# Side-chain swaps in an antibody Fv against yeast LST7

The target is the protein LST7 from Saccharomyces cerevisiae. Its site combines a short strand, several loops and part of a helix, and the binder is an antibody Fv.

Target sequence: MSSTVISLAHFCDKHGPRIISVTQSAEKGTLGEELLVPDYPTESYCESCLLQFPEESTRSMRCFIEDVPFITTQYSSIRYQLLNSIIKRAFSEETMIYDNMPFIFFDDLRGLNLVIGFKLYDENARGNERRYCFILTVDSRSHDDSMKMLSEHWNFIIGGFDKMIAYIKNIHKSEFLGKNKTVENNLETLNNNAFIGSYLRANKSKFGRNLVSLTDDKFLFVRIHKWNSFLLHTVMNENKLP

Starting Fv: VH: QITLKESGPTLVKPTQTLTLTCTFSGFSLQTSGVAVSWIRQPPGKALEWLASIYWEDQTRNNPSLKSRLTVTKDTSKNQVVLTMTNMDPVDTATYYCARLQDYTYFDYWGQGTLVTVSS VL: DIQMTQSPSSLSTSVGDRVTITCRASQGIASYLAWYQQKPGKAPKLLIYIASSLQSGVASRFSGSGSGTDFTFTISSLQPEDVATYFCQQFYSWPRTFGQGTKLEIK

The predicted pose of the binder on its target:
């Protein structure tokens, strides 16, 4: 049976390509405990790289669909090297050209990968933009089996990633427009009351921001986990590869 | 089908310790963001959240009752136990257990059990 | 703790009428609010989550709106089975807190 995973990655200003989250499945009827990542030192991750759940002590998320466990973590303990190679390839070329434009790459080392990139505005980021991508990775026994699986599910996966990206962009745009109105109103007050210091202090720590901060949605990664688990389950169930 | 049911004493004397058991079925505490929670409602008053327990033994207690509450679980029996010390007549309420979903709200509730605290 | 204040505390109206209940939070809670129905002697039932999303199996005459501090719950056409107490609950922060409830009756 081929092993299929969904990753969310970004290009960090400090660290280059980094995995933010990976969603994996385990054997039906098990708890998938081998995929869990217990607590780990968050000091080694910058804010923009960090996977953040609503409960800050939680470092793994697990759900079950028809007795199949799906687990989302910051990194994959069993696929760490593979996924790091994949994101380096993904960010080296095509994500700079397209916003939401899918592309595929395949080789014997990395398997078959479907990538959809997107950008978000962030005034704290280099060039005022942050680059992200969703990646479906198919680690199949053969190239032909992987391509057949992807072609059968192409529209479903593309549509699924597009829906999640549209959600993220829409709530980020709403948060951005809300903050701009506040800044504009405060600048008008500033002309009357000379109160500029608080805005400078708000901007003096130019750290990359987490997706939760960029969207003001503390449940964002819960939504991503459940959506990616649904996508994976649908692909696995409809495909039923031997 | 998801169910929760509270069990325990219906009459407790002041200063005694209350122990209530929630027996649940149809869901697992092995799912992230899912907790079994205790909520009470004094007669004619608003609901008050007491405590929640998650699959990783992480608990949250209402700070207004902080040291009075202990929540434990027995995964093999699908049970969660609330212990509340030093009961007082003002603690007379209907006690519910409920499922917290996705770190958010309470989507399934038990029928509740009325606990009366009096001499 | 975030205080949730409902208005009105009770309401009596006719079958078929539009019912509006409000909930105000003591600070901004984004859209992290749920609405519950509680019939006499029964457990609460979730109707609406995330301010406006309808729980599965709940009639379409129920709706919710709002964000920030001011939220509204609406029954578009009151039915006899809707006699109950309705209350809101914030899930923005811990402790989770509830409104005091609005008792709805039929004239």
């Amino acid at each position: 049976m081929s092993s299929t995973v969904i990753s969310l990655a970004h290009f960090c200003d400090k660290h280059g390509p980094r995995i933010i989250s990976v969603t994996q499945s385990a054997e039906k009827g098990t708890l998938g405990e081998e995929l869990l990542v217990p607590d780990y030192p968050t000091e080694s991750y910058c804010e923009s790289c960090l996977l953040q759940f609503p409960e800050e002590s939680t470092r793994s998320m697990r759900c079950f669909i028809e007795d199949v466990p799906f687990i989302t973590t910051q990194y994959s303990s069993i696929r760490y090297q593979l996924l790091n190679s994949i994101i380096k390839r993904a960010f080296s070329e095509e994500t700079m050209i397209y916003d939401n434009m899918p592309f595929i790459f395949f080789d014997d080392l990395r398997g078959l990968n479907l990538v959809i990139g997107f950008k978000l505005y962030d005034e704290n980021a280099r060039g005022n933009e942050r680059r992200y991508c969703f990646i479906l990775t198919v680690d199949s026994r053969s190239h032909d089996d992987s391509m057949k699986m992807l072609s059968e599910h192409w529209n479903f996966i593309i549509g699924g990633f597009d829906k999640m990206i549209a959600y993220i962009k829409n709530i980020h745009k709403s948060e951005f427009l809300g903050k701009n109105k506040t800044v504009e109103n405060n600048l008008e007050t500033l002309n009357n009351n000379a109160f500029i210091g608080s805005y400078l202090r708000a901007n003096k720590s130019k750290f990359g921001r987490n997706l939760v901060s960029l969207t003001d949605d503390k449940f964002l990664f819960v939504r991503i986990h459940k959506w990616n688990s649904f996508l994976l389950h649908t692909v696995m169930n409809e495909n039923k590869l031997p | 089908q998801i169910t929760l049911k509270e069990s325990g004493p219906t009459l407790v004397k002041p200063t005694q310790t209350l122990t209530l058991t929630c027996t649940f079925s149809g869901f697992s505490l092995q799912t992230s963001g899912v907790a079994v929670s205790w909520i009470r409602q004094p007669p004619g008053k608003a609901l008050e959240w007491l405590a929640s327990i998650y699959w990783e033994d992480q608990t949250r207690n209402n700070p207004s009752l902080k040291s009075r509450l202990t929540v434990t679980k027995d995964t093999s029996k699908n049970q969660v136990v609330l212990t509340m010390t030093n009961m007082d007549p003002v603690d007379t309420a209907t006690y519910y257990c409920a499922r917290l979903q996705d770190y958010t709200y309470f989507d399934y509730w038990g029928q509740g059990t009325l606990v009366t605290v009096s001499s | 703790d975030i205080q949730m204040t409902q208005s009105p505390s009770s309401l009596s109206t006719s079958v078929g009428d539009r019912v509006t209940i409000t909930c105000r939070a003591s600070q901004g809670i984004a859209s992290y609010l749920a609405w519950y129905q509680q019939k006499p002697g029964k457990a609460p039932k979730l109707l609406i989550y995330i301010a406006s999303s309808l729980q599965s199996g709940v009639a379409s005459r129920f709706s919710g709106s709002g964000s920030g501090t001011d939220f509204t719950f609406t029954i578009s056409s009151l039915q006899p089975e809707d006699v109950a107490t309705y209350f809101c609950q914030q899930f923005y922060s811990w402790p989770r807190t509830f409104g005091q409830g609005t008792k709805l009756e039929i004239k």

Numbering is sequential along each chain and follows no antibody scheme. All structures and outcomes here are computed, not measured, so real binding may differ. Each variant is built on the best design so far, called the incumbent, and compared with it.

## 1. Light-chain Ala30 to Gln and Phe91 to Leu

What happens when Ala30, which has no steady contact, changes along with Phe91, which rests against target Phe219? The pair is predicted to weaken binding greatly, and the starting design stays. No reliable pose emerges. Lost aromatic packing is a plausible cause, but the swaps are not separated.

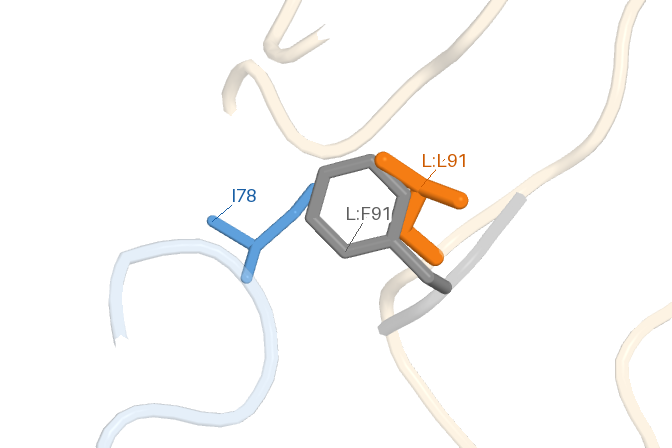
Light-chain Phe91 to Leu near target Ile78, with the old binder laid onto the new pose, the old side chain gray, the new one orange and target residues blue. In every panel, a dashed line is a polar contact in that particular model; only those that persist from model to model count as bonds in the text.

## 2. Heavy-chain Arg60 to Tyr

Can tyrosine replace an arginine that forms a salt bridge with target Glu55? The swap is computed to be highly unfavorable and is dropped. The Fv's placement becomes uncertain, probably because a neutral ring cannot supply the charge that pairs with Glu55.

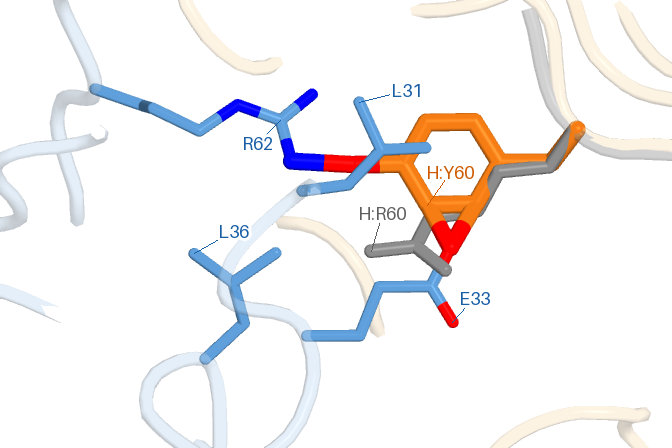
Heavy-chain Arg60 to Tyr, with the old binder laid onto the new pose near target Leu31, Glu33, Leu36 and Arg62.

## 3. Heavy-chain Arg60 to Val, light-chain Ala30 to Gln

What if valine takes the place facing target Glu55 while the noncontacting Ala30 lengthens? Predicted binding weakens sharply, so neither swap is kept. There is no dependable pose, but the missing salt bridge is a likely contributor.

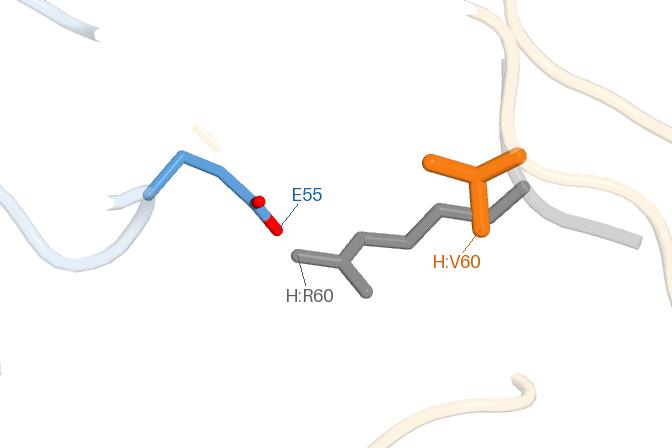
Heavy-chain Arg60 to Val beside target Glu55.

## 4. Heavy-chain Gln58 to Arg, light-chain Ala30 to Asn

Gln58 hydrogen-bonds to target Ser57, while Ala30 has no regular partner. How do their replacements fare? Together they are predicted to strengthen binding, and this variant becomes the incumbent. Arg58 hydrogen-bonds to target Thr58, and Asn30 to the backbone of target Asp216. Either new bond, or both, may explain the gain.

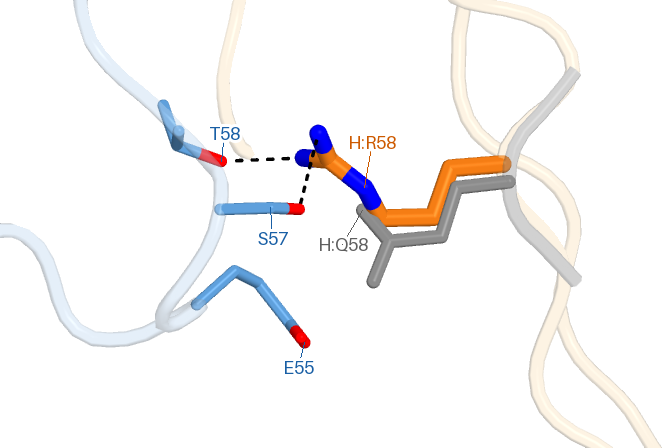
Heavy-chain Gln58 to Arg with target Glu55, Ser57 and Thr58.

## 5. Heavy-chain Arg58 to Gln, light-chain Tyr92 to Lys

Arg58 bonds to target Thr58, and Tyr92 meets target Lys218 through packing and a backbone hydrogen bond. What does changing both do? The result is computed to be very unfavorable, and the incumbent stands. The pose is unresolved. Lysine may be repelled by Lys218, though its effect is mixed with the loss of Arg58.

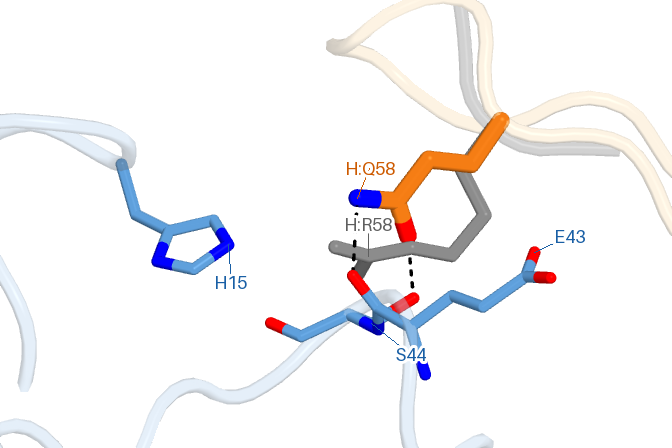
Heavy-chain Arg58 to Gln, with the old binder laid onto the new pose near target His15, Glu43 and Ser44.

## 6. Heavy-chain Arg58 to Gln and Arg60 to Leu

What follows when the arginines engaging target Thr58 and Glu55 both become neutral? Binding is predicted to weaken greatly, and the pair is discarded. No trustworthy pose results. Leucine cannot form a salt bridge, which fits the other Arg60 variants, but Gln58 may share the cost.

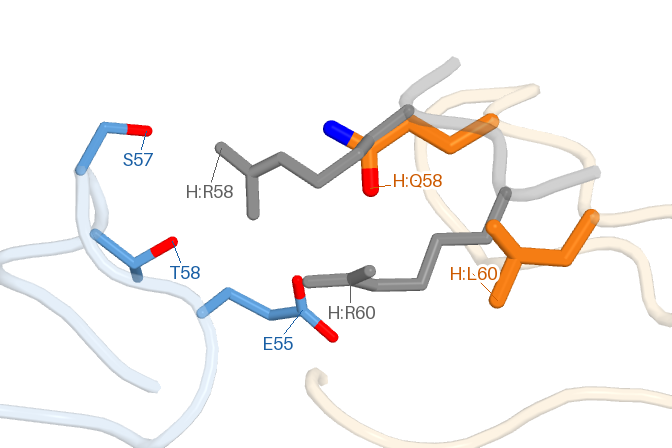
Heavy-chain Arg58 to Gln and Arg60 to Leu with target Glu55, Ser57 and Thr58.

## 7. Heavy-chain Arg58 to Gln and Asp102 to Ser

Asp102 lies against target Val222 and Lys226 and forms a salt bridge with the lysine. What if it changes together with Arg58, the partner of target Thr58? This combination is computed to be strongly unfavorable and is set aside. With the pose in doubt, the lost charge pairing is only a suspected cause, and neither swap is isolated.

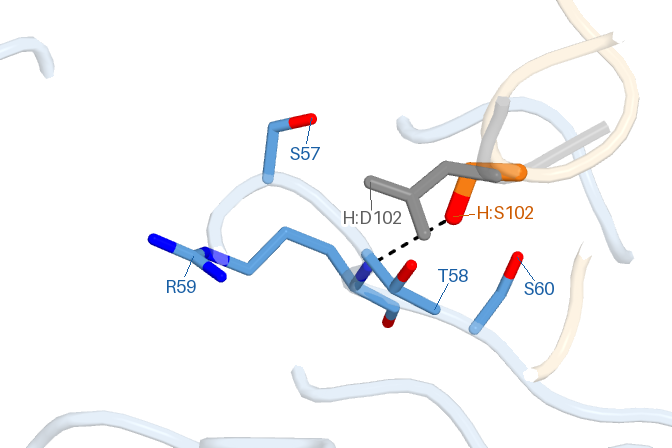
Heavy-chain Asp102 to Ser, with the old binder laid onto the new pose near target Ser57, Thr58, Arg59 and Ser60.

## 8. Heavy-chain Gln30 to Tyr

Gln30 touches target Leu31 and Phe64 and hydrogen-bonds to target Arg62 through backbone and side chain. Does a ring suit this spot? Predicted binding is essentially unchanged, so Gln30 stays. Tyrosine keeps the packing and backbone bond but trades the side-chain bond for packing against Arg62. Contacts lost elsewhere, including heavy-chain Thr31 against target Cys63, may offset any benefit.

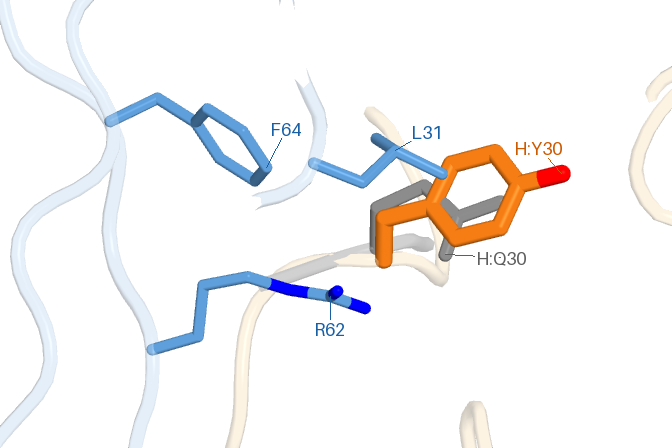
Heavy-chain Gln30 to Tyr with target Leu31, Arg62 and Phe64.

## 9. Heavy-chain Gln30 to Arg

How does a positive charge fare where Gln30 meets target Leu31, Arg62 and Phe64? It is computed to be favorable and joins the incumbent. Arg30 retains the Phe64 contact and the backbone bond to Arg62, and reaches target Asp67. That new salt bridge probably outweighs losses such as the Leu31 contact and the side-chain bond to Arg62.

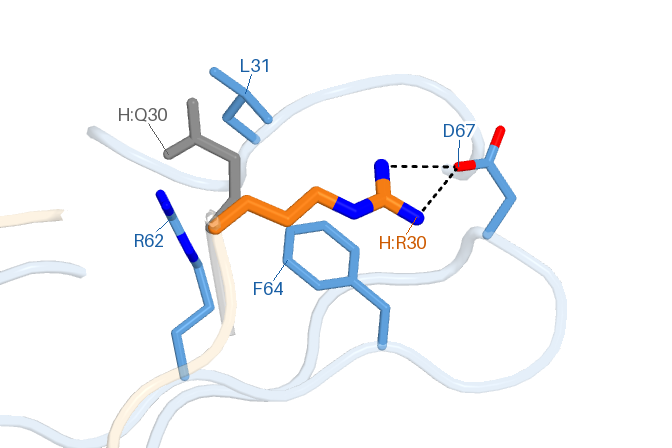
Heavy-chain Gln30 to Arg with target Leu31, Arg62, Phe64 and Asp67.

## 10. Light-chain Ile50 to Gln

Ile50 only grazes target Arg223, so what does a polar amide do here? The computed effect is about neutral, and Ile50 remains. Glutamine also just brushes Arg223, apparently adding little, while light-chain Trp94 loses its bond to target Glu55 and heavy-chain Tyr103 its contact with target Met61.

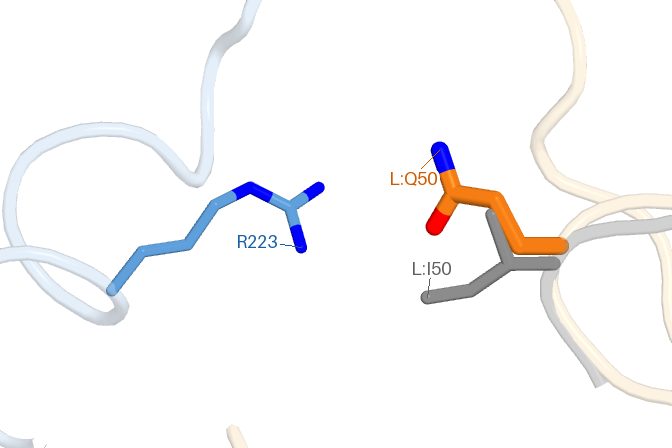
Light-chain Ile50 to Gln beside target Arg223.

## 11. Heavy-chain Trp55 to Glu

Can an acid replace the tryptophan lying against target Arg62? This swap is predicted to weaken binding severely and is rejected. The new glutamate finds no lasting contact. Instead, heavy-chain Glu56 pairs with Arg62 and comes close to the like-charged target Glu33, while hydrogen bonds to target Glu55 and Ser57 disappear. The broad indole may help seat the whole loop.

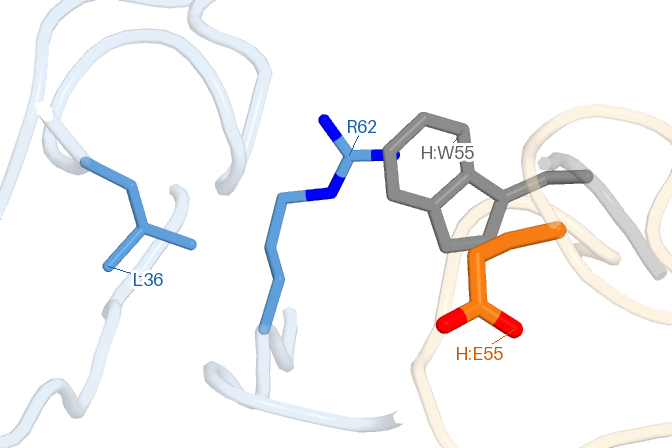
Heavy-chain Trp55 to Glu with target Leu36 and Arg62.

## 12. Light-chain Ile50 to Phe

What does an aromatic ring do where Ile50 skims target Arg223? Predicted binding hardly moves, leaving the incumbent in place. Phe50 settles against target Phe219, but heavy-chain Tyr103 loses target Met61, so the packing changes may cancel.

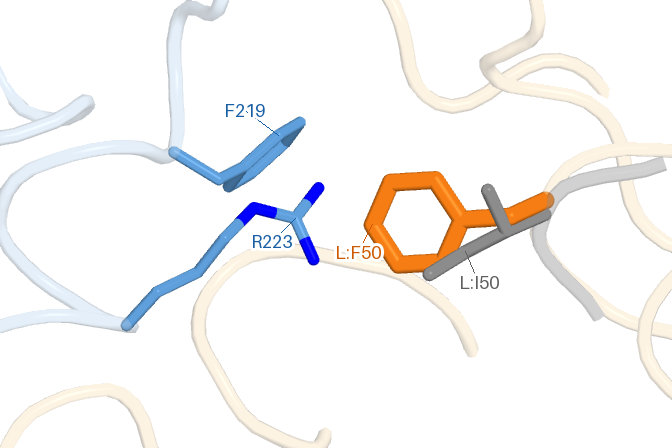
Light-chain Ile50 to Phe with target Phe219 and Arg223.

## 13. Light-chain Ile50 to Glu

What if an acid takes over Ile50's marginal contact with target Arg223? The swap is predicted to strengthen binding slightly and is carried forward. Glu50 forms a salt bridge with Arg223, and light-chain Tyr32 regains a bond to the backbone of target Asp216. Since neither glutamine nor phenylalanine helps here, charge is the likely reason.

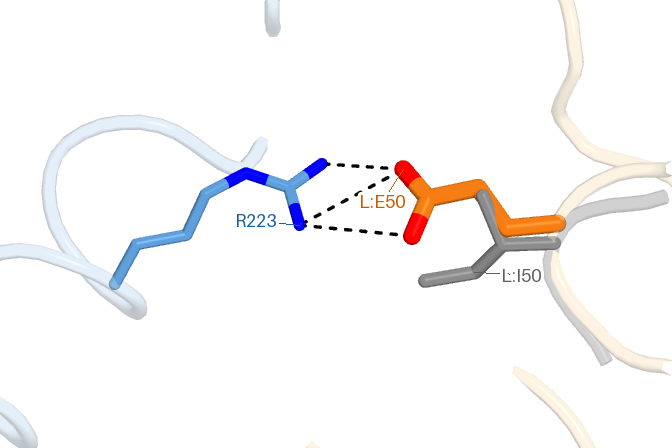
Light-chain Ile50 to Glu beside target Arg223.

## 14. Light-chain Trp94 to Tyr

Trp94 hydrogen-bonds to target Glu55. Can tyrosine do the same job? The change is computed to be unfavorable, so Trp94 stays. Tyrosine scarcely reaches Glu55, and heavy-chain Tyr54 and Arg58 lose their bonds to target Glu55 and Ser57, respectively. The placement of the donor seems to matter to the surrounding network.

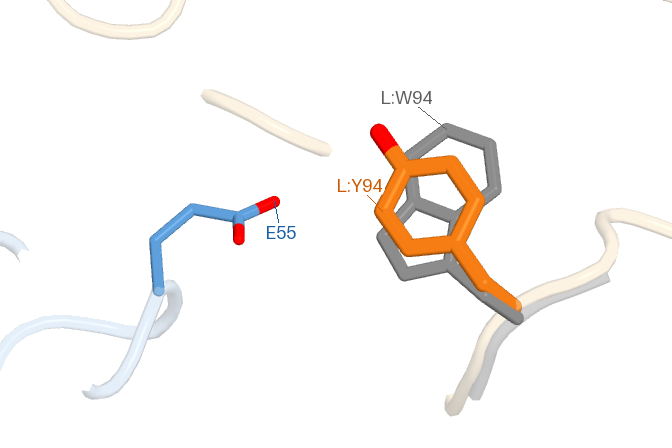
Light-chain Trp94 to Tyr beside target Glu55.

## The resulting design

Variant 13 is the best overall, carrying heavy-chain Gln30 to Arg and Gln58 to Arg with light-chain Ala30 to Asn and Ile50 to Glu. It is computed to be far more favorable than the start, and its interface is modelled with confidence.

Final Fv: VH: QITLKESGPTLVKPTQTLTLTCTFSGFSLRTSGVAVSWIRQPPGKALEWLASIYWEDRTRNNPSLKSRLTVTKDTSKNQVVLTMTNMDPVDTATYYCARLQDYTYFDYWGQGTLVTVSS VL: DIQMTQSPSSLSTSVGDRVTITCRASQGINSYLAWYQQKPGKAPKLLIYEASSLQSGVASRFSGSGSGTDFTFTISSLQPEDVATYFCQQFYSWPRTFGQGTKLEIK

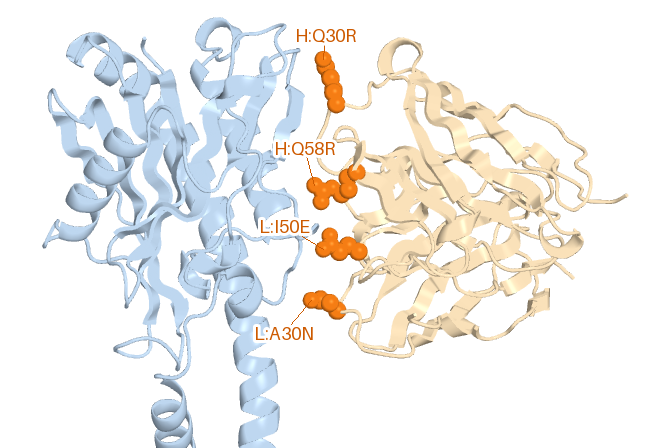
The final complex, with the target pale blue, the binder pale orange and side chains that differ from the start as orange spheres.

## What LST7 wants from a binder

The predictions favor complementary charges: heavy-chain Arg60, Asp102 and Arg30 opposite target Glu55, Lys226 and Asp67, respectively, with a smaller benefit from light-chain Glu50 opposite target Arg223. Hydrogen-bond donors at heavy-chain Tyr54 and Arg58 and light-chain Trp94 surround the target's Glu55 loop. Light-chain Asn30, favored together with Arg58, bonds to target Asp216.

Aromatic rings supply much of the modelled packing. Heavy-chain Trp55 covers target Arg62, heavy-chain Tyr103 reaches target Pro54, Met61 and Val222, and light-chain Tyr32, Phe91 and Tyr92 gather around target Lys218 and Phe219. Heavy-chain Ser32 bonds to the backbone of the target's strand.

The predictions argue against a neutral residue at heavy-chain 60, glutamate at heavy-chain 55 and tyrosine at light-chain 94. They also favor keeping heavy-chain Asp102 and light-chain Phe91 and Tyr92, although that evidence comes only from paired swaps.